# Designing a nanobody against a phosphopantetheine-binding protein

The target is a phosphopantetheine-binding protein from Streptomyces gilvifuscus, possibly one domain of it: VFDSADAATQPGTEAEQLIADIWSEVLDLPGLDIHTNFFALGGHSLLATRIVSRLRAALNTDIPLALIFDNPTIHTMAIALEELLLETVAEPTAADGASIERTPS

The starting nanobody, numbered sequentially along its chain rather than by an antibody scheme, is: QVQLQESGGGLVQAGGSLRLSCAASGNGSRIPAAGWYRQAPGKEREFVAGIIIFGRARYADSVKGRFTISRDNAKNTVYLQMNSLKPEDTAVYYCAVTTRLTNGRGLSADYWGQGTQVTVSS

In silico complex, binder last:
């Protein structure tokens, strides 16, 4: 039960699991190691576009295509995705010190 | 689209605790990110805590260690557990959610609740 004996590192977070599921479907490859480079798996720009498109739909979020190119493993892509989402809640948008004065509801 | 209802505010003595709830209704879509903000009279609205769909959370420095944000995705509800409250935590607390990220446009949240008052007396 030691993690050092595992030849393929399985997803350990919900973000890694979501990304792994999408990669597996688009690449038609099961059991992906979270540290293996997308391009080493036969990935290319069309497949990258399909992956990002599915991620955008799953999260209803305008995720940039650059996410996979800049972060070409499941592990690094998951980290970048979480940081991208966290940025949306980090600071209120201040237009002039009063912020958003009306609630849309 | 999405309507947010905050609850759980009130009057509490310093050192006390409150738990705020924010129930989202409407669209039923996933909420990739949600947060709590607060505004004291005469001050700018400030970020308190945020949580993404994957459960990672971020906190303002002033509340770290005292407040805990959490979410129940099945109920579309976000919570803020506020412990060790101080008079400076007195504010109207607003729930805010993001249903779509917009690059570099300044707004971090698409929908806001109407707010719930938290008053911490010494």

All structures and outcomes here are computed predictions, and none has been confirmed by experiment.

## P32I + D110F

This mutant outperforms the starting design in silico. In the binder's CDR1, P32 only grazes target L59, T61 and L85, whereas I32 settles against the two leucines. In CDR3, D110 has no lasting partner, but F110 rests on target P92, and the binder repositions. Both replacements offer nonpolar surface to nonpolar target residues, which probably helps, though their contributions cannot be separated. Both carry forward into the current lead.

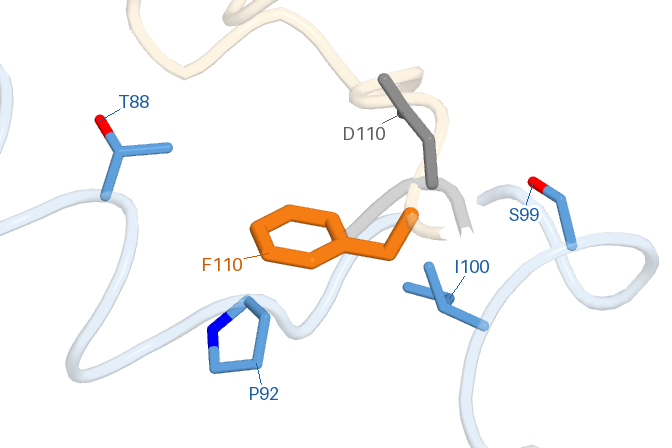
D110F near target T88, P92, S99 and I100, with the old binder overlaid on the new pose; in close-ups the old side chain is gray, the new one orange and the target's residues blue. These views use one predicted model apiece and draw its polar contacts as dashes; the discussion ignores those that don't recur across predictions.

## G50E

G50E is predicted to weaken binding and is dropped. The binder's G50, in CDR2, lightly touches target V89, while glutamate presses against L86, V89 and A90. As the binder moves, its Y37 loses a hydrogen bond to the target's V89 backbone and its F47 leaves target A90. A larger, charged side chain seems to crowd this nonpolar patch at the expense of its neighbors.

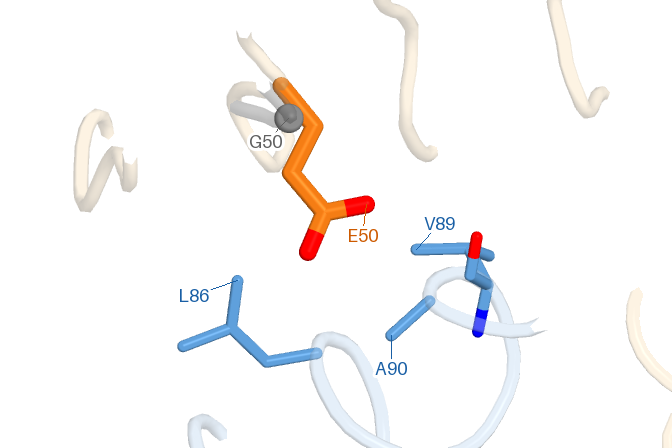
G50E beside target L86, V89 and A90.

## T99V

T99V leaves predicted binding essentially unchanged and is not kept. This CDR3 residue hydrogen-bonds to target N60 through its backbone, so the bond survives the exchange of a hydroxyl for a methyl. Nearby, a shift in position trades contacts. The binder's R100 meets target A58 and takes over from its R30 in bonding to that backbone, while its L101 lets go of target T61 and D62.

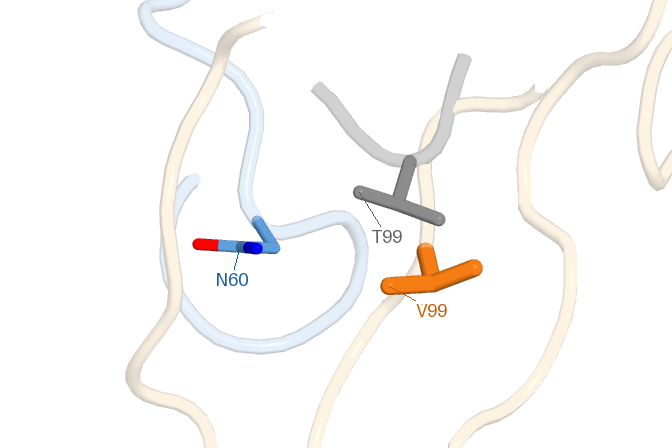
T99V next to target N60.

## A57T + T98L

Together these replacements are expected to help, and both enter the current lead. The contacts do not explain why. The binder's position 57, in CDR2, just brushes target L86 as either alanine or threonine, and its position 98, in CDR3, has no consistent partner before or after. The binder does sit differently, so an indirect effect on its loops is possible.

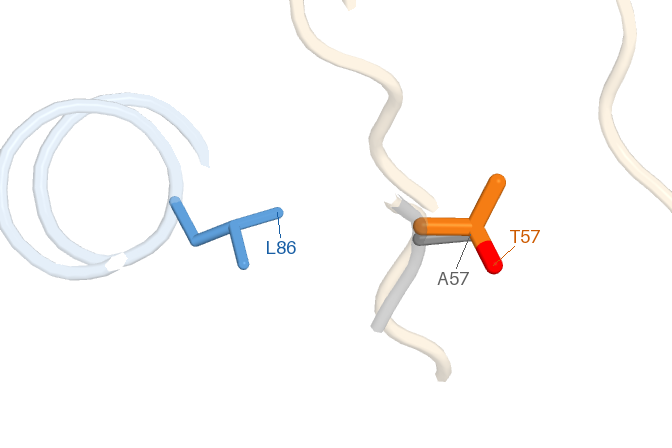
A57T near target L86.

## F54V + R58I

This mutant underperforms the current lead in silico and is discarded. The binder's F54, in CDR2, reaches target E14, A15, L18, L59, L81 and L85. Valine retains only E14 and A15, abandoning the leucines that suit a large aromatic ring. Binder I58 still leans on target L86 but cannot make arginine's salt bridges to E83 and E87. Elsewhere, binder I32 gains target N60 and binder W112 loses target I100. Either replacement could account for the decline.

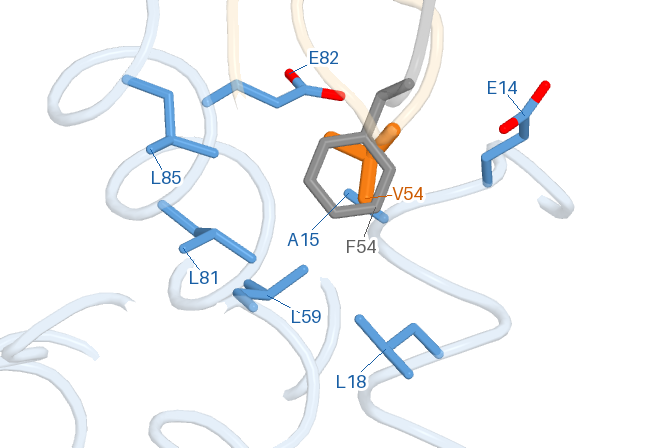
F54V among target E14, A15, L18, L59, L81, E82 and L85.

## R58T + L101I

The pair is predicted to bind about as well as the current lead, which stays in place. Binder T58 keeps contact with target L86 but gives up the salt bridges to E83 and E87, and binder W112 leaves target I100. In CDR3, L101 merely skims target N60, whereas I101 lies against T61 and T88 and pairs its backbone with those of N60 and D62. The gains may offset the losses, or neither may matter much.

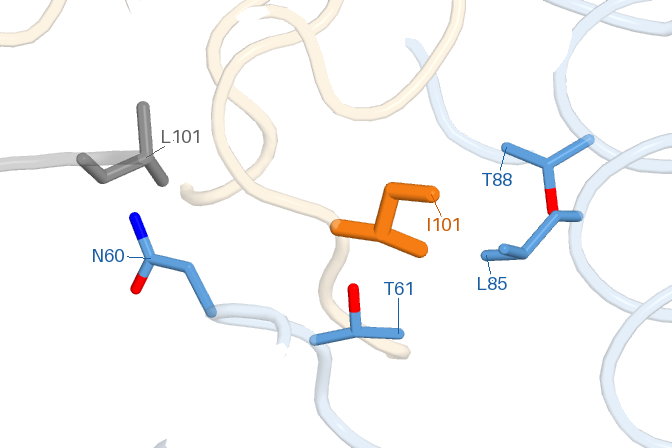
L101I near target N60, T61, L85 and T88, with the old binder overlaid on the new pose.

## R58N + L101I

Here the computed outcome is level with the current lead, and neither replacement is adopted. Like threonine, asparagine at binder position 58 touches target L86 without the salt bridges. Binder I101 repeats its backbone bonds to target N60 and D62 and its contacts with T61 and T88, while binder F110 loses T88. R58 therefore appears replaceable, at least alongside I101.

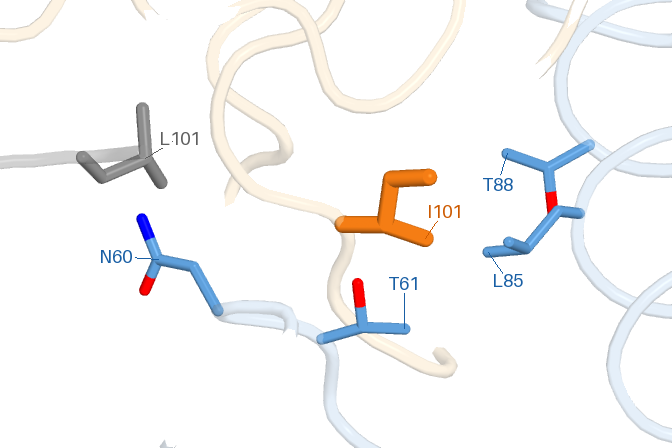
L101I in the R58N mutant, near target N60, T61, L85 and T88, with the old binder overlaid on the new pose.

## R58K + F110S

This combination is expected to hurt, so it is set aside. Lysine preserves the positive charge at binder position 58, yet it meets target A90 in place of E83, L86 and E87. Binder F110 rests on target T88 in the current lead, and the small, polar serine finds no partner. The binder shifts, bringing its Y37 against target V89. Since the salt bridges were lost before without a net penalty, the missing ring is a plausible cause, though it is not isolated.

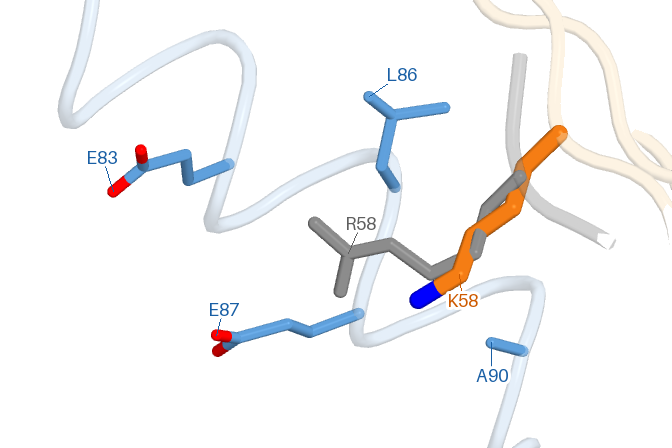
R58K beside target E83, L86, E87 and A90.

## I53R + R58Y

The mutant is predicted to bind far worse and is rejected. The binder's I53, in CDR2, sits at the fringe of target E14, L59 and L85. Arginine lies against L59, bringing charge to a nonpolar spot without forming a salt bridge. Binder Y58 loses the bridges to target E83 and E87 and only grazes L86. In the altered arrangement, binder L98 gains target T88 and binder W112 loses target I100. The large decline could come from either replacement or both.

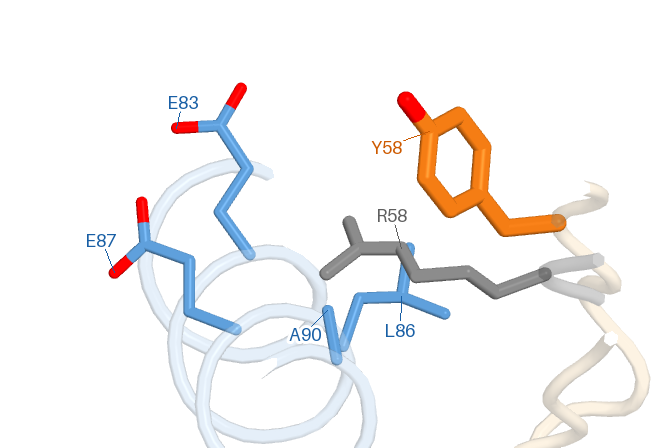
R58Y near target E83, L86, E87 and A90.

## G104I + S108G

These CDR3 replacements make little predicted difference and are not retained. Binder position 104 stays clear of the target as glycine or isoleucine, so the added bulk has nothing there to cover. Binder S108 touches target A98, while glycine only brushes A95. The binder also shifts and its W112 leaves target I100, suggesting that these contacts count for little in this design.

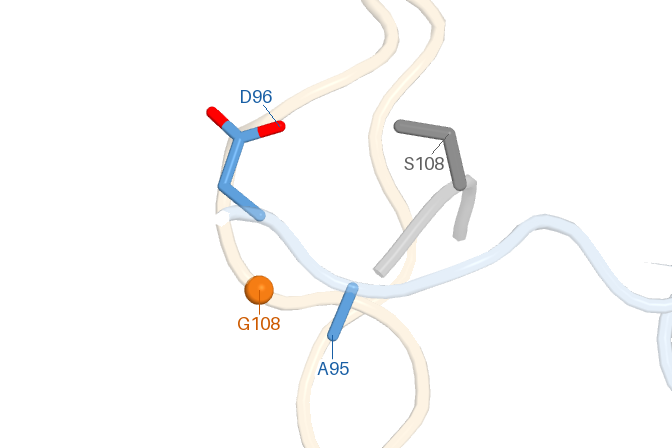
S108G near target A95 and D96, with the old binder overlaid on the new pose.

## L107R

Predicted binding holds steady with L107R, and the current lead is unchanged. The binder's L107, in CDR3, has no persistent target contact, and arginine makes only a glancing one with target D96. The charges are complementary, but no salt bridge forms, which may be why nothing is gained.

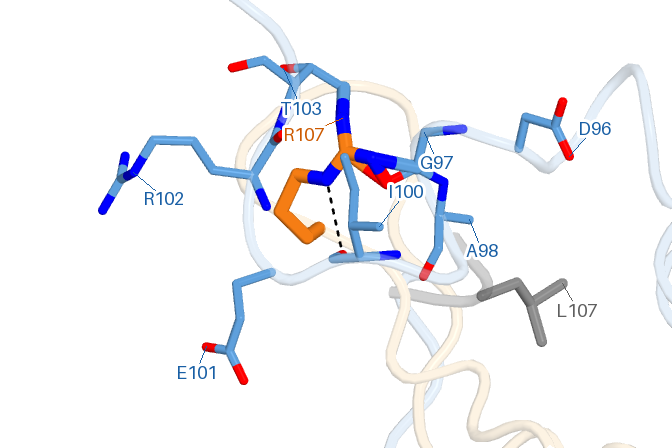
L107R near target D96, G97, A98, I100, E101, R102 and T103, with the old binder overlaid on the new pose.

## G106P

G106P is predicted to strengthen binding and joins the current lead. Glycine at this CDR3 position has no stable partner, and proline hardly reaches target N60. The larger changes lie elsewhere: the binder resettles, its L107 comes to rest on target R56 and N60, and its R100 stops resting on N60. Binder R45 also approaches target R102, a potentially repulsive pairing. Proline restricts the backbone, so it may favor a loop shape that presents L107 to the target.

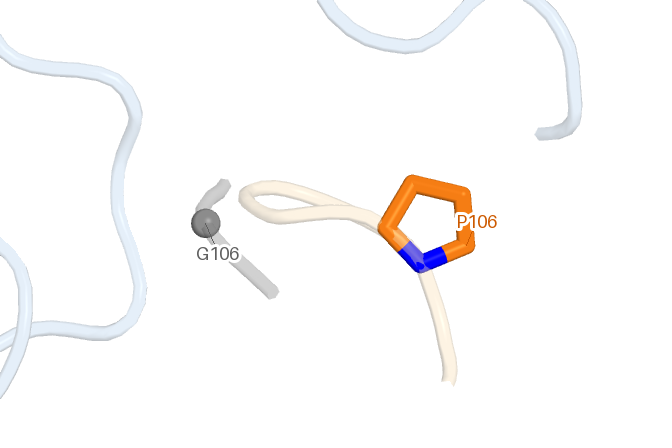
G106P with the old binder overlaid on the new pose and no target residue close enough to be drawn.

## A33L + F110S

This pair underperforms in silico and goes no further. In the binder's CDR1, leucine extends A33's contact with target V89 to L85 and T88. Serine, however, gives up the hold that binder F110 now has on target T88, V89 and P92. The binder moves, its L107 leaves target R56 and T61, and its R45 parts from target R102. Both mutants containing F110S fare worse, which points toward the ring, although crowding by L33 could contribute.

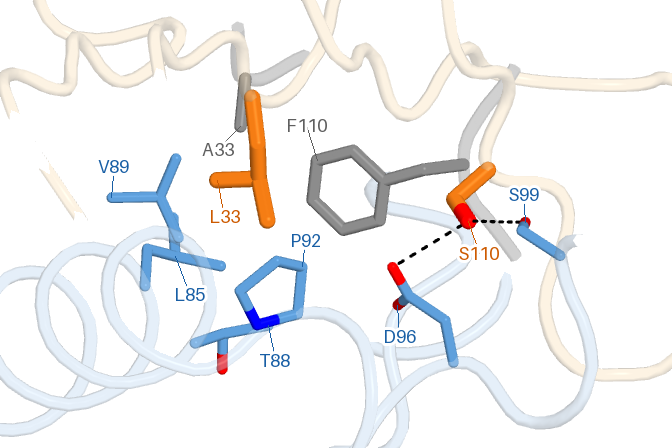
F110S and A33L among target L85, T88, V89, P92, D96 and S99.

## G50L + S108G

These replacements are expected to hurt severely, and both are discarded. Binder L50 pushes against target L86, V89 and A90, while binder F47 loses V89 and A90. This echoes G50E and suggests that size is a problem even without charge. S108G was tolerated earlier, but in the current lead binder S108 hydrogen-bonds to the backbones of target N60 and D62, and glycine loses those bonds. The displaced binder gains other contacts, including a salt bridge from its R71 to target E14, but they evidently do not compensate.

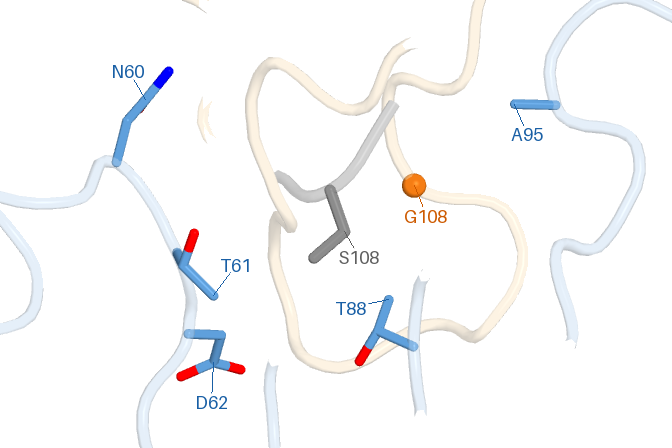
S108G near target N60, T61, D62, T88 and A95.

## I32D + R58H

Predicted binding weakens sharply with this mutant, which is not carried forward. Binder I32 lies against target L59, whereas aspartate only skirts L59 and N60, and a charged group is a poor partner for leucine. Binder H58 forfeits the salt bridges to target E83 and E87 and scarcely reaches L86 and A90. Binder L107 also loses target R56 and N60. As with R58Y, a large decline accompanies a looser contact with L86, but the other replacement could again be responsible.

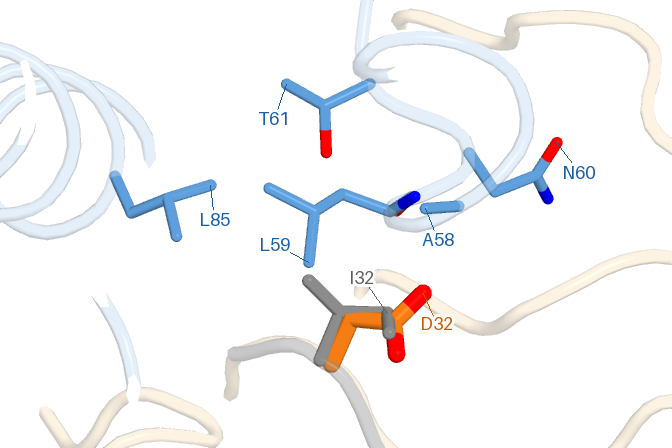
I32D near target A58, L59, N60, T61 and L85.

## R100N + L107Y

The mutant matches the current lead in silico without displacing it. Binder R100 hydrogen-bonds to the backbone of target A58, while the shorter asparagine only brushes A57, A58 and N60. Binder Y107 keeps leucine's contacts with target R56, N60, T61 and D62 and adds A57. Binder L101 gains a backbone bond to target N60, and binder G113 loses one to target R102. These exchanges appear to balance.

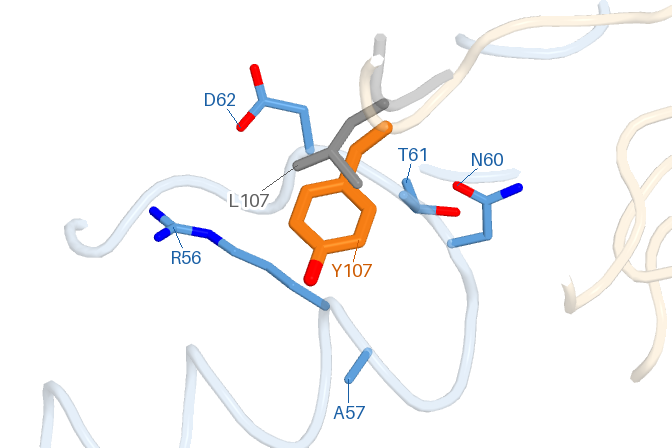
L107Y against target R56, A57, N60, T61 and D62.

## What this target wants from a binder

The best design carries P32I + A57T + T98L + G106P + D110F. It is predicted to bind far better than the starting nanobody, with a confidently modelled interface.

Its sequence is: QVQLQESGGGLVQAGGSLRLSCAASGNGSRIIAAGWYRQAPGKEREFVAGIIIFGRTRYADSVKGRFTISRDNAKNTVYLQMNSLKPEDTAVYYCAVLTRLTNGRPLSAFYWGQGTQVTVSS

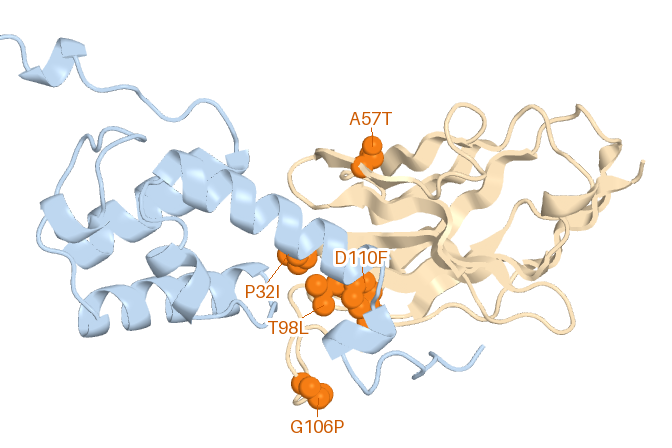
The whole final complex, with the target pale blue, the binder pale orange and side chains that differ from the start as orange spheres.

The predictions favor nonpolar side chains against the target's helices. Binder F54 reaches the cluster of target L18, L59, L81 and L85, with binder I32 on L59 and binder I52 on L85 and L86. Binder F110 covers target T88, V89 and P92, alongside framework residues Y37, F47 and W112. Large aromatics at 54 and 110 and an aliphatic residue at 32 look preferable, although each was changed only in combination. Glycine is favored at binder position 50, apparently leaving room for F47 to reach the target.

Positive charge suits the target's acidic E82, E83 and E87, which form salt bridges with binder R56 and R58. R56 was never varied, and R58 can give way to threonine or asparagine alongside I101. In CDR3, the predictions favor proline at 106, with leucine or tyrosine at 107 and serine at 108 meeting the target's N60–D62 loop. Position 99 bonds through its backbone and accepts threonine or valine. T57 and L98 are favored as a pair, for reasons the contacts leave unclear.

The predictions argue against bulk at binder position 50 and, less directly, against small side chains at 54 or 110, charge at 32 or 53, and tyrosine or histidine at 58.